# Side-chain recognition between a minibinder and a DUF192 protein

The target was a DUF192 domain-containing protein from Actinomycetota.

Target sequence: MPWLLLEEKVLSSIEIGSNKSFVGQSIHSEGESEETQLVMSTKLIHTFGKVESMDFVFLDESFKILEIKTLAPSRIRFSPLKTKSIVKTNEGNALRWGVQADDILEIRS

Starting binder sequence: DEDEDFTEDKIIVISLAVKIASKMADYADNQDIDLDVEFDFSGYGPSVKEIIKQIAEFINGNEELKELFDEIIQ

Structure prediction before any mutation:
């Protein structure tokens, strides 16, 4: 069971997304069982099919936070250049976790 | 086919719009261009033509991205 951490503090359980989805995110995500997901290798994010805003934490290859964005429904937004993975979660979670740019996250099994 | 809110046809259209945007993102990434752009489709119906038109208009409104897009389309 994977966990998302900042400096040994557990922030959340996290589902490692398949990232094999051809568009990164399903418009109807009825198969998703976890509030927080790691999405790999995406150049953009979108919120089609969502009724609430979502938090996105953009990570570089070292899992350092590049940028944190909250995206309203029915939007497409491009990822920062160095993005290698993205933590997608419900609106407000990034604030609740207390994370910010340049923090280095870790995923543990 | 008269449903405008996330019918099967509208889902296909939205998926196409996301794929087009993904191609633009790939091109910008390969050119080391940082796109700080957000498309807002909340005010548009699920018409394919309207979604593609709005994506094209946002691209045309960004001079740097427009130049790269024109090179790709050639």

All structures, and every judgment of whether a change strengthened, weakened or preserved binding, were computed rather than measured.

## The N-terminal loop and the acidic side chains

The variant D3Y/F6Y was predicted to outperform the starting design. In the binder's N-terminal loop, Asp3 had lacked a stable partner, whereas Tyr3 grazed target His28, Gly49 and Lys50. Binder Phe6 had only brushed target Ile27 and Gly49; Tyr6 rested against the former and hydrogen-bonded to the backbone of the latter. Tyrosine's pairing of a ring with a hydroxyl may have helped anchor the loop. This variant became the current lead.

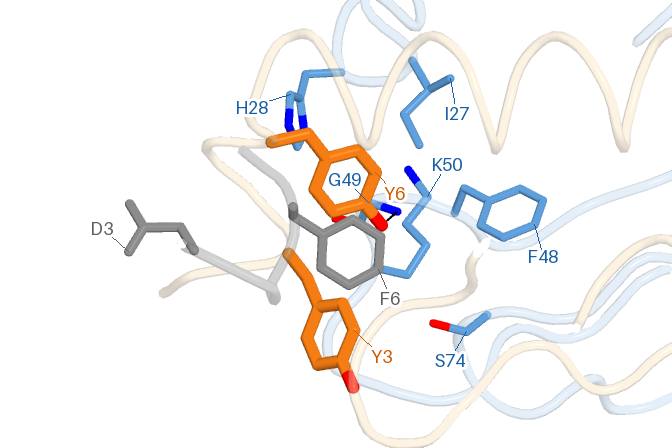
D3Y/F6Y near target Ile27, Gly49 and Lys50, with the old binder laid onto the new pose, old side chains in gray, new ones in orange and target residues in blue. In every panel, a dashed line is a polar contact in that particular model; a bond that most other predictions lack is treated as absent in the text.

Once D26E/E38G/D40E was introduced, the predicted interaction weakened sharply, and no reliable binding pose emerged. Binder Asp26 had formed a salt bridge with target Lys43, while on the binder's strand Glu38 had paired with target Arg75 and Arg77, and Asp40 with Arg75. Glycine removed a charge and may have loosened the strand, though its effect was not isolated.

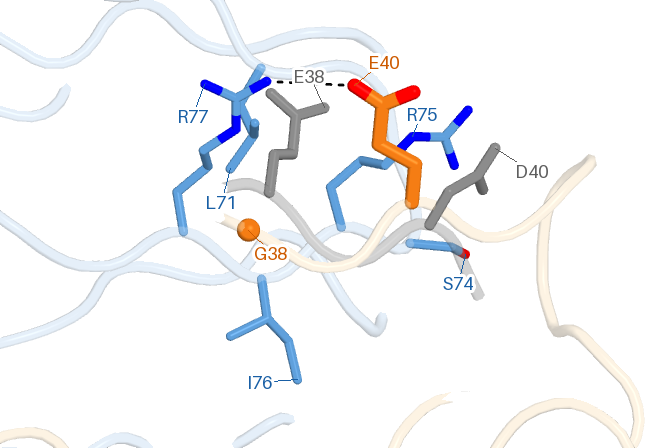
E38G/D40E beside target Leu71, Arg75 and Arg77.

## The first helix and its surroundings

Through D5S/I14L the binder was modified, and its predicted affinity held about steady. Binder position 5 still made no lasting contact, and Leu14 met target Phe48 as Ile14 had, although binder Val18 lost touch with target Phe22. The two isomers appeared similarly acceptable, and the current lead was retained.

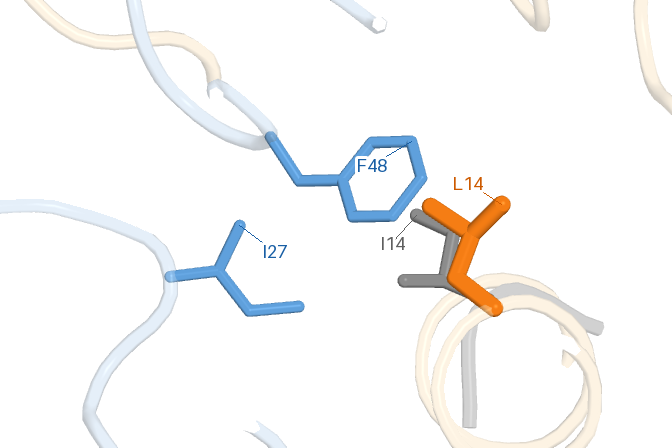
I14L beside target Ile27 and Phe48.

Within the binding region, I14A/A21V/L35I/D40K favored predicted binding. On the binder's helix, Ala14 still reached target Phe48, and Val21 added target Leu44 to alanine's contacts with Ile76 and Phe78. Binder Ala17 and Val18 gained contacts with target Phe48 and Leu44, respectively. Binder Ile35 kept leucine's contact with target Phe78, while Lys40 lay against target Arg75 without the former salt bridge. Closer hydrophobic packing may have outweighed that loss, and all four mutations were carried forward.

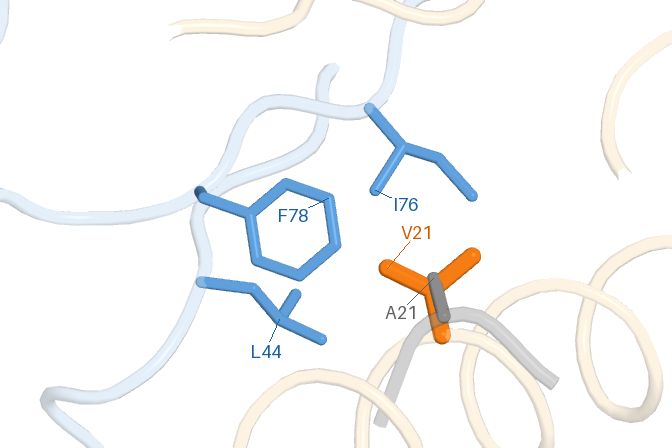
A21V beside target Leu44, Ile76 and Phe78.

A17Y/M24R was computed to fall far short of the current lead and could not be placed with confidence. Binder Ala17 had sat against target Phe48, and Met24 against target Phe78. Tyrosine may have crowded the first site, or arginine may have brought an unwelcome charge to the second.

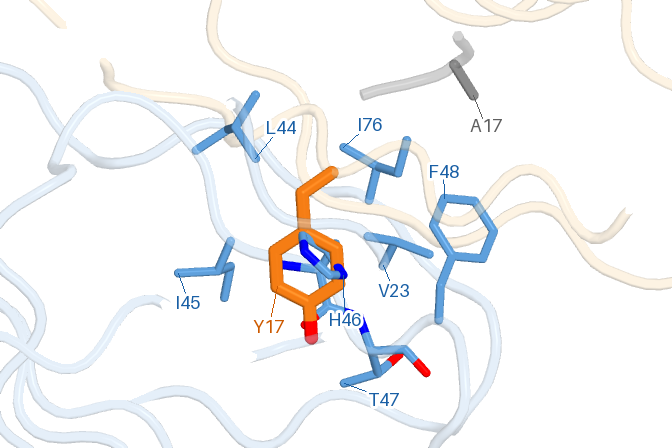
A17Y laid onto the earlier pose, near target Leu44, His46 and Phe48.

With D29L/P46Y in place, the modelled interaction persisted at about the same strength. Binder Leu29 only skimmed target Leu81, much as Asp29 had. Binder Tyr46 kept proline's contact with target Phe48 and hydrogen-bonded to target Ser74, but binder Ser42 lost its own bond to that serine. Gains and losses may have cancelled, and neither mutation was kept.

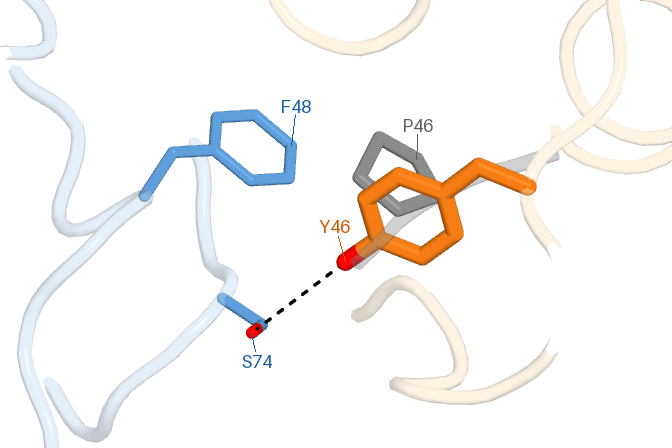
P46Y beside target Phe48 and Ser74.

## The strand and the surface around target Phe48

The binder was next altered through D34E/E38D, and its expected affinity fell. Binder Glu34 preserved aspartate's contacts with target Leu81. Binder Glu38 had lain along target Leu71 and Arg75, forming a salt bridge with the latter, whereas Asp38 paired only with target Arg77. Both mutations conserved charge, which suggested that side-chain length mattered.

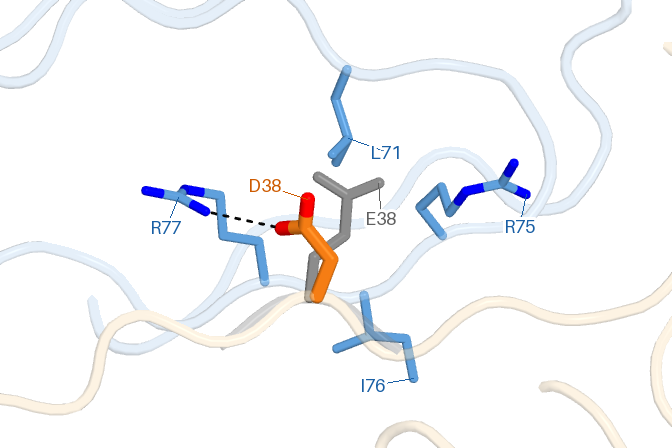
E38D beside target Leu71, Arg75 and Arg77.

At the interface, Y3D/A14V strongly disfavored predicted binding. Binder Asp3 gave up tyrosine's contact with target Lys50. Binder Val14 touched target Ile27 as well as Phe48, yet binder Tyr6 and Ala17 both lost Phe48, and the salt bridge from binder Asp26 to target Lys43 disappeared. Larger residues had occupied position 14 in earlier leads, so a loosened loop was a plausible cause, although valine could not be cleared.

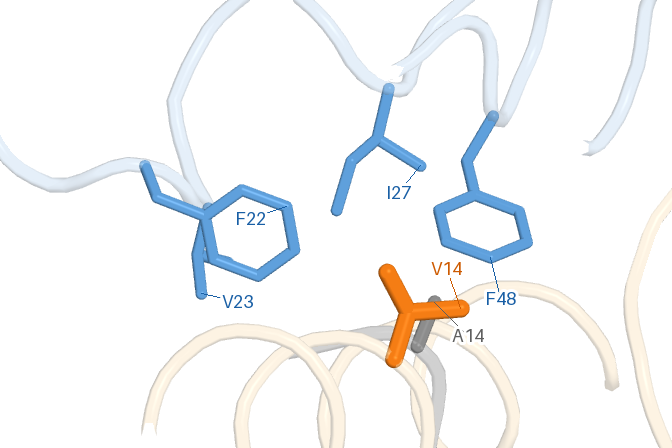
A14V beside target Ile27 and Phe48.

V18L/D32E/F39M/F41I underperformed the current lead in the prediction, and the pose shifted. Binder Leu18 exchanged target Leu44 for Val23 and Ile76, while binder position 32 remained peripheral. On the binder's strand, Met39 and Ile41 kept their backbone hydrogen bonds but lost the phenylalanines' packing against target Phe78 and Ile76, respectively. The rings probably supplied support that strand pairing alone could not.

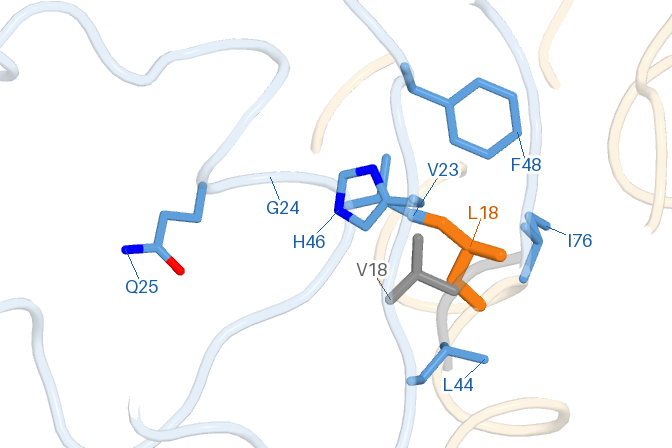
V18L among target Val23, Leu44, His46, Phe48 and Ile76.

Once V18I/M24F was introduced, the computed interaction strengthened. Binder Ile18 retained valine's contacts with target Leu44, His46 and Phe48 and added Phe22, while binder Phe24 replaced methionine against target Phe78. Binder Asp26 lost its salt bridge to target Lys43, but an extra methyl group and an aromatic partner may have filled the hydrophobic interface better. The pair joined the current lead.

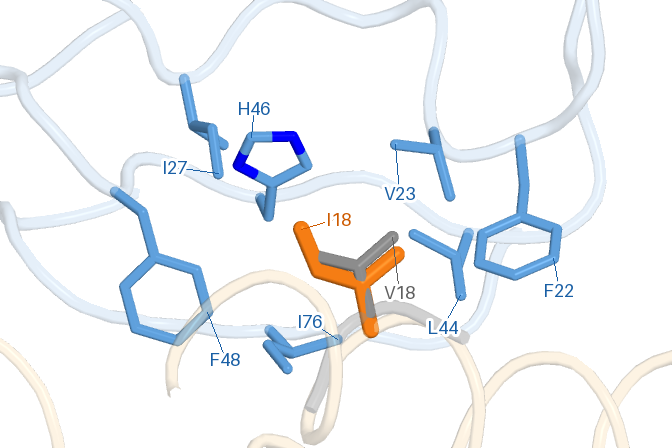
V18I among target Phe22, Leu44, His46 and Phe48.

When the binder was modified through I11H/S15Y/F41Y, its predicted affinity fell steeply, leaving no dependable pose. Binder Ile11 had contacted target Ile27 and His28, with binder Ser15 just reaching Ile27. Binder Phe41 had nestled against target Phe48 and Ile76. Added polarity or bulk may have suited these largely nonpolar sites poorly.

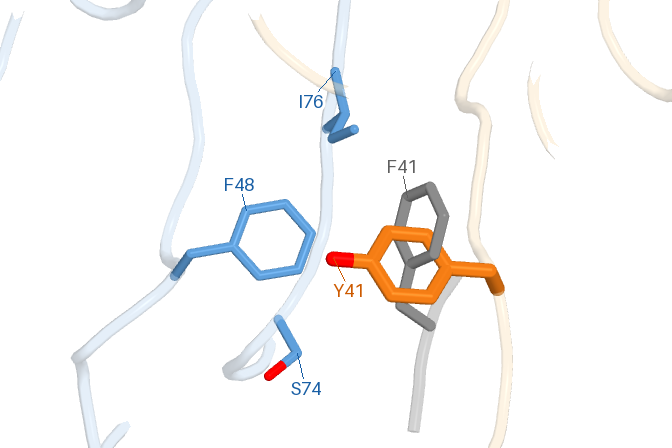
F41Y beside target Phe48, Ser74 and Ile76.

F41N/S42T, at the end of the binder's strand, heavily disfavored modelled binding, and the arrangement of the complex became uncertain. Both original residues had made backbone hydrogen bonds with target Ser74. Asparagine could hardly reproduce the ring's packing against target Phe48 and Ile76, making it the likelier cause, though threonine may have contributed.

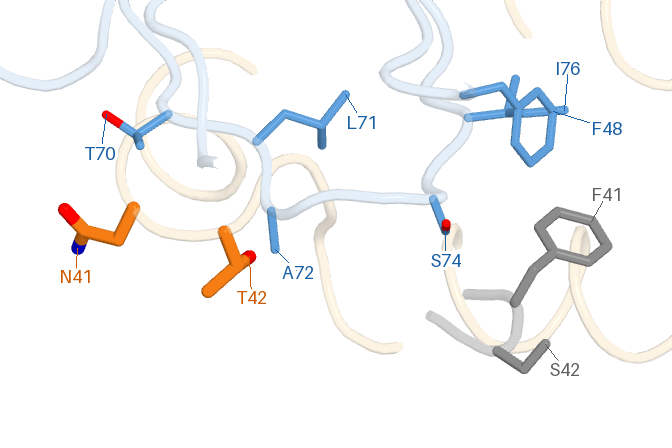
F41N/S42T laid onto the earlier pose, near target Phe48, Ser74 and Ile76.

A14V/K19A/E38A/P46A was predicted to trail the current lead by a wide margin, with no convincing pose. Binder Lys19 had made no persistent contact, but Ala14 and Pro46 had both touched target Phe48. Alanine at binder position 38 removed the carboxylate that had paired with target Arg75, one of several possible explanations.

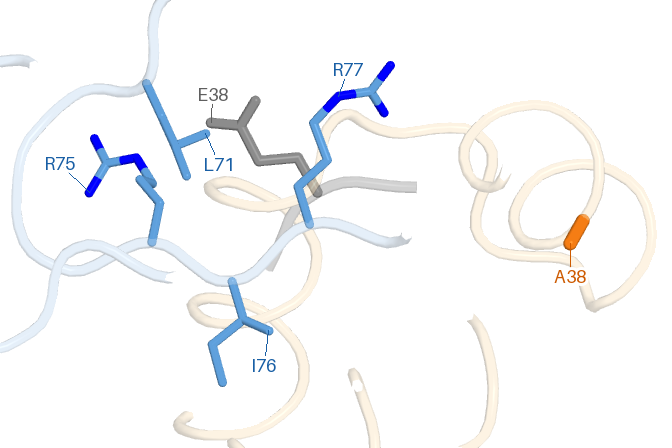
E38A laid onto the earlier pose, near target Leu71, Arg75 and Arg77.

## The rim and the strand beside target Phe78

After Y3N/A17Y/V37F/K40G was introduced, the predicted interaction weakened greatly, and new contacts could not be assigned. Binder Tyr3 had lain against target Ser29, Gly49 and Lys50 and hydrogen-bonded to target Glu32. Binder Ala17, Val37 and Lys40 had met target Phe48, Phe78 and Arg75, respectively. A lost loop anchor, crowding or a more flexible strand could each have contributed.

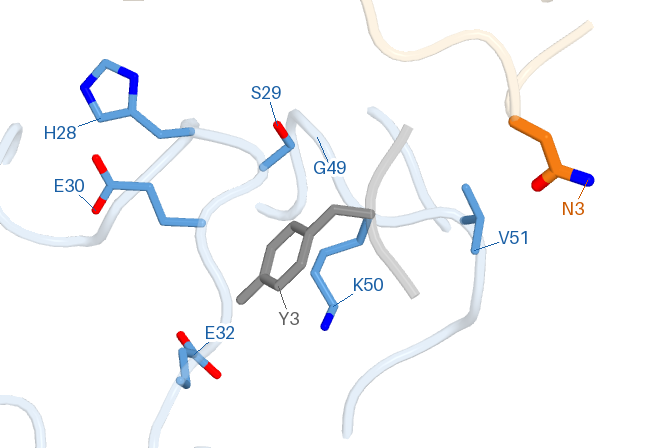
Y3N laid onto the earlier pose, near target Ser29, Glu32, Gly49 and Lys50.

The binder was changed through Y3K/V37M/E38A/S42H, and its computed affinity dropped markedly, without a trustworthy pose. Binder Val37 and Ser42, partners of target Phe78 and Ser74, were both enlarged. The loss of the binder's Tyr3 ring and Glu38 charge echoed earlier setbacks, but no single mutation could be blamed.

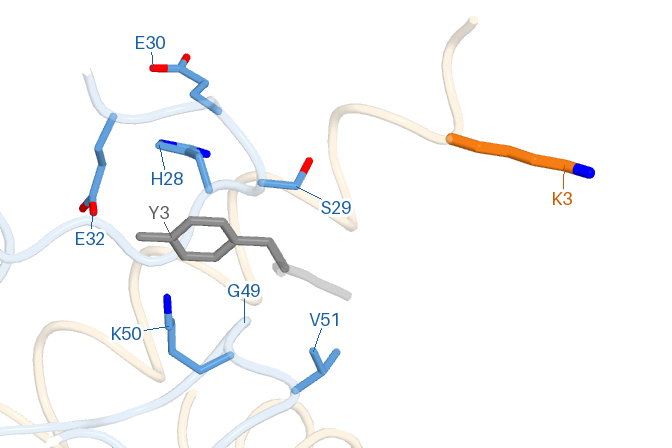
Y3K laid onto the earlier pose, near target Ser29, Glu32, Gly49 and Lys50.

Across the binder's helix and strand, Y27R/D29I/V37Q favored predicted binding. Binder position 27 made no stable contact before or after. Binder Ile29 gave up aspartate's salt bridge to target Lys43 but packed against Lys43 and Leu81, while binder Asp26 regained its bridge to that lysine. Binder Gln37 preserved valine's backbone hydrogen bond and packing with target Phe78. The rearrangement around Lys43 may have explained the gain, and all three mutations were kept.

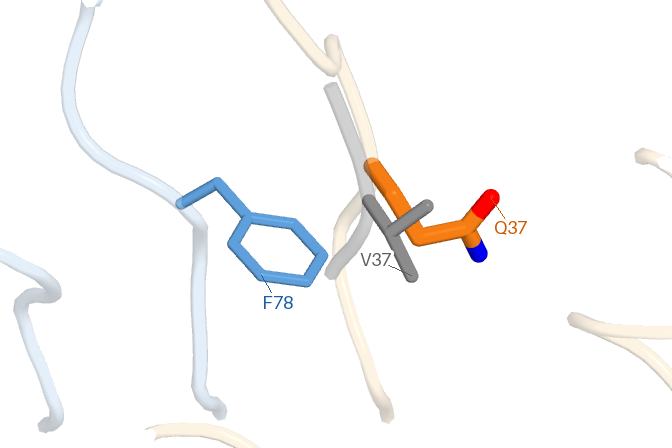
V37Q beside target Phe78.

## The whole interface

That variant was the best overall, and was predicted to bind far better than the starting design, with a confidently modelled interface.

Final binder sequence: DEYEDYTEDKIIVASLAIKIVSKFADRAINQDIDIDQEFKFSGYGPSVKEIIKQIAEFINGNEELKELFDEIIQ

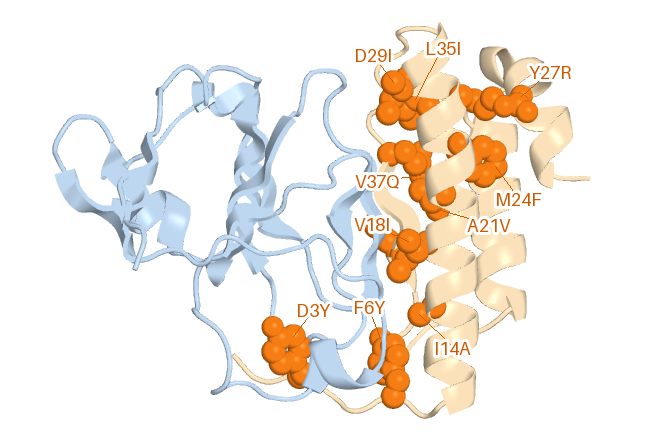
The final complex, with the target in pale blue, the binder in pale orange and side chains that differ from the start as orange spheres.

The predictions favored a binder that paired its backbone at positions 37, 39 and 41 with target Phe78, Ile76 and Ser74, and covered the hydrophobic surface of target Leu44, Phe48, Ile76 and Phe78. The preferred cover combined aromatic Phe24, Phe39 and Phe41, branched Ile18 and Val21, and small Ala14 and Ala17. Around it, they favored tyrosines at binder positions 3 and 6, a full-length Glu38 for the target's arginines, and Asp26 with Ile29 beside target Lys43. An acid at binder position 40 was dispensable.

They disfavored variants that removed the binder's Tyr3, shortened Glu38, replaced Phe41 or put tyrosine at position 17. Because every variant combined mutations, these preferences remained inferences about individual positions.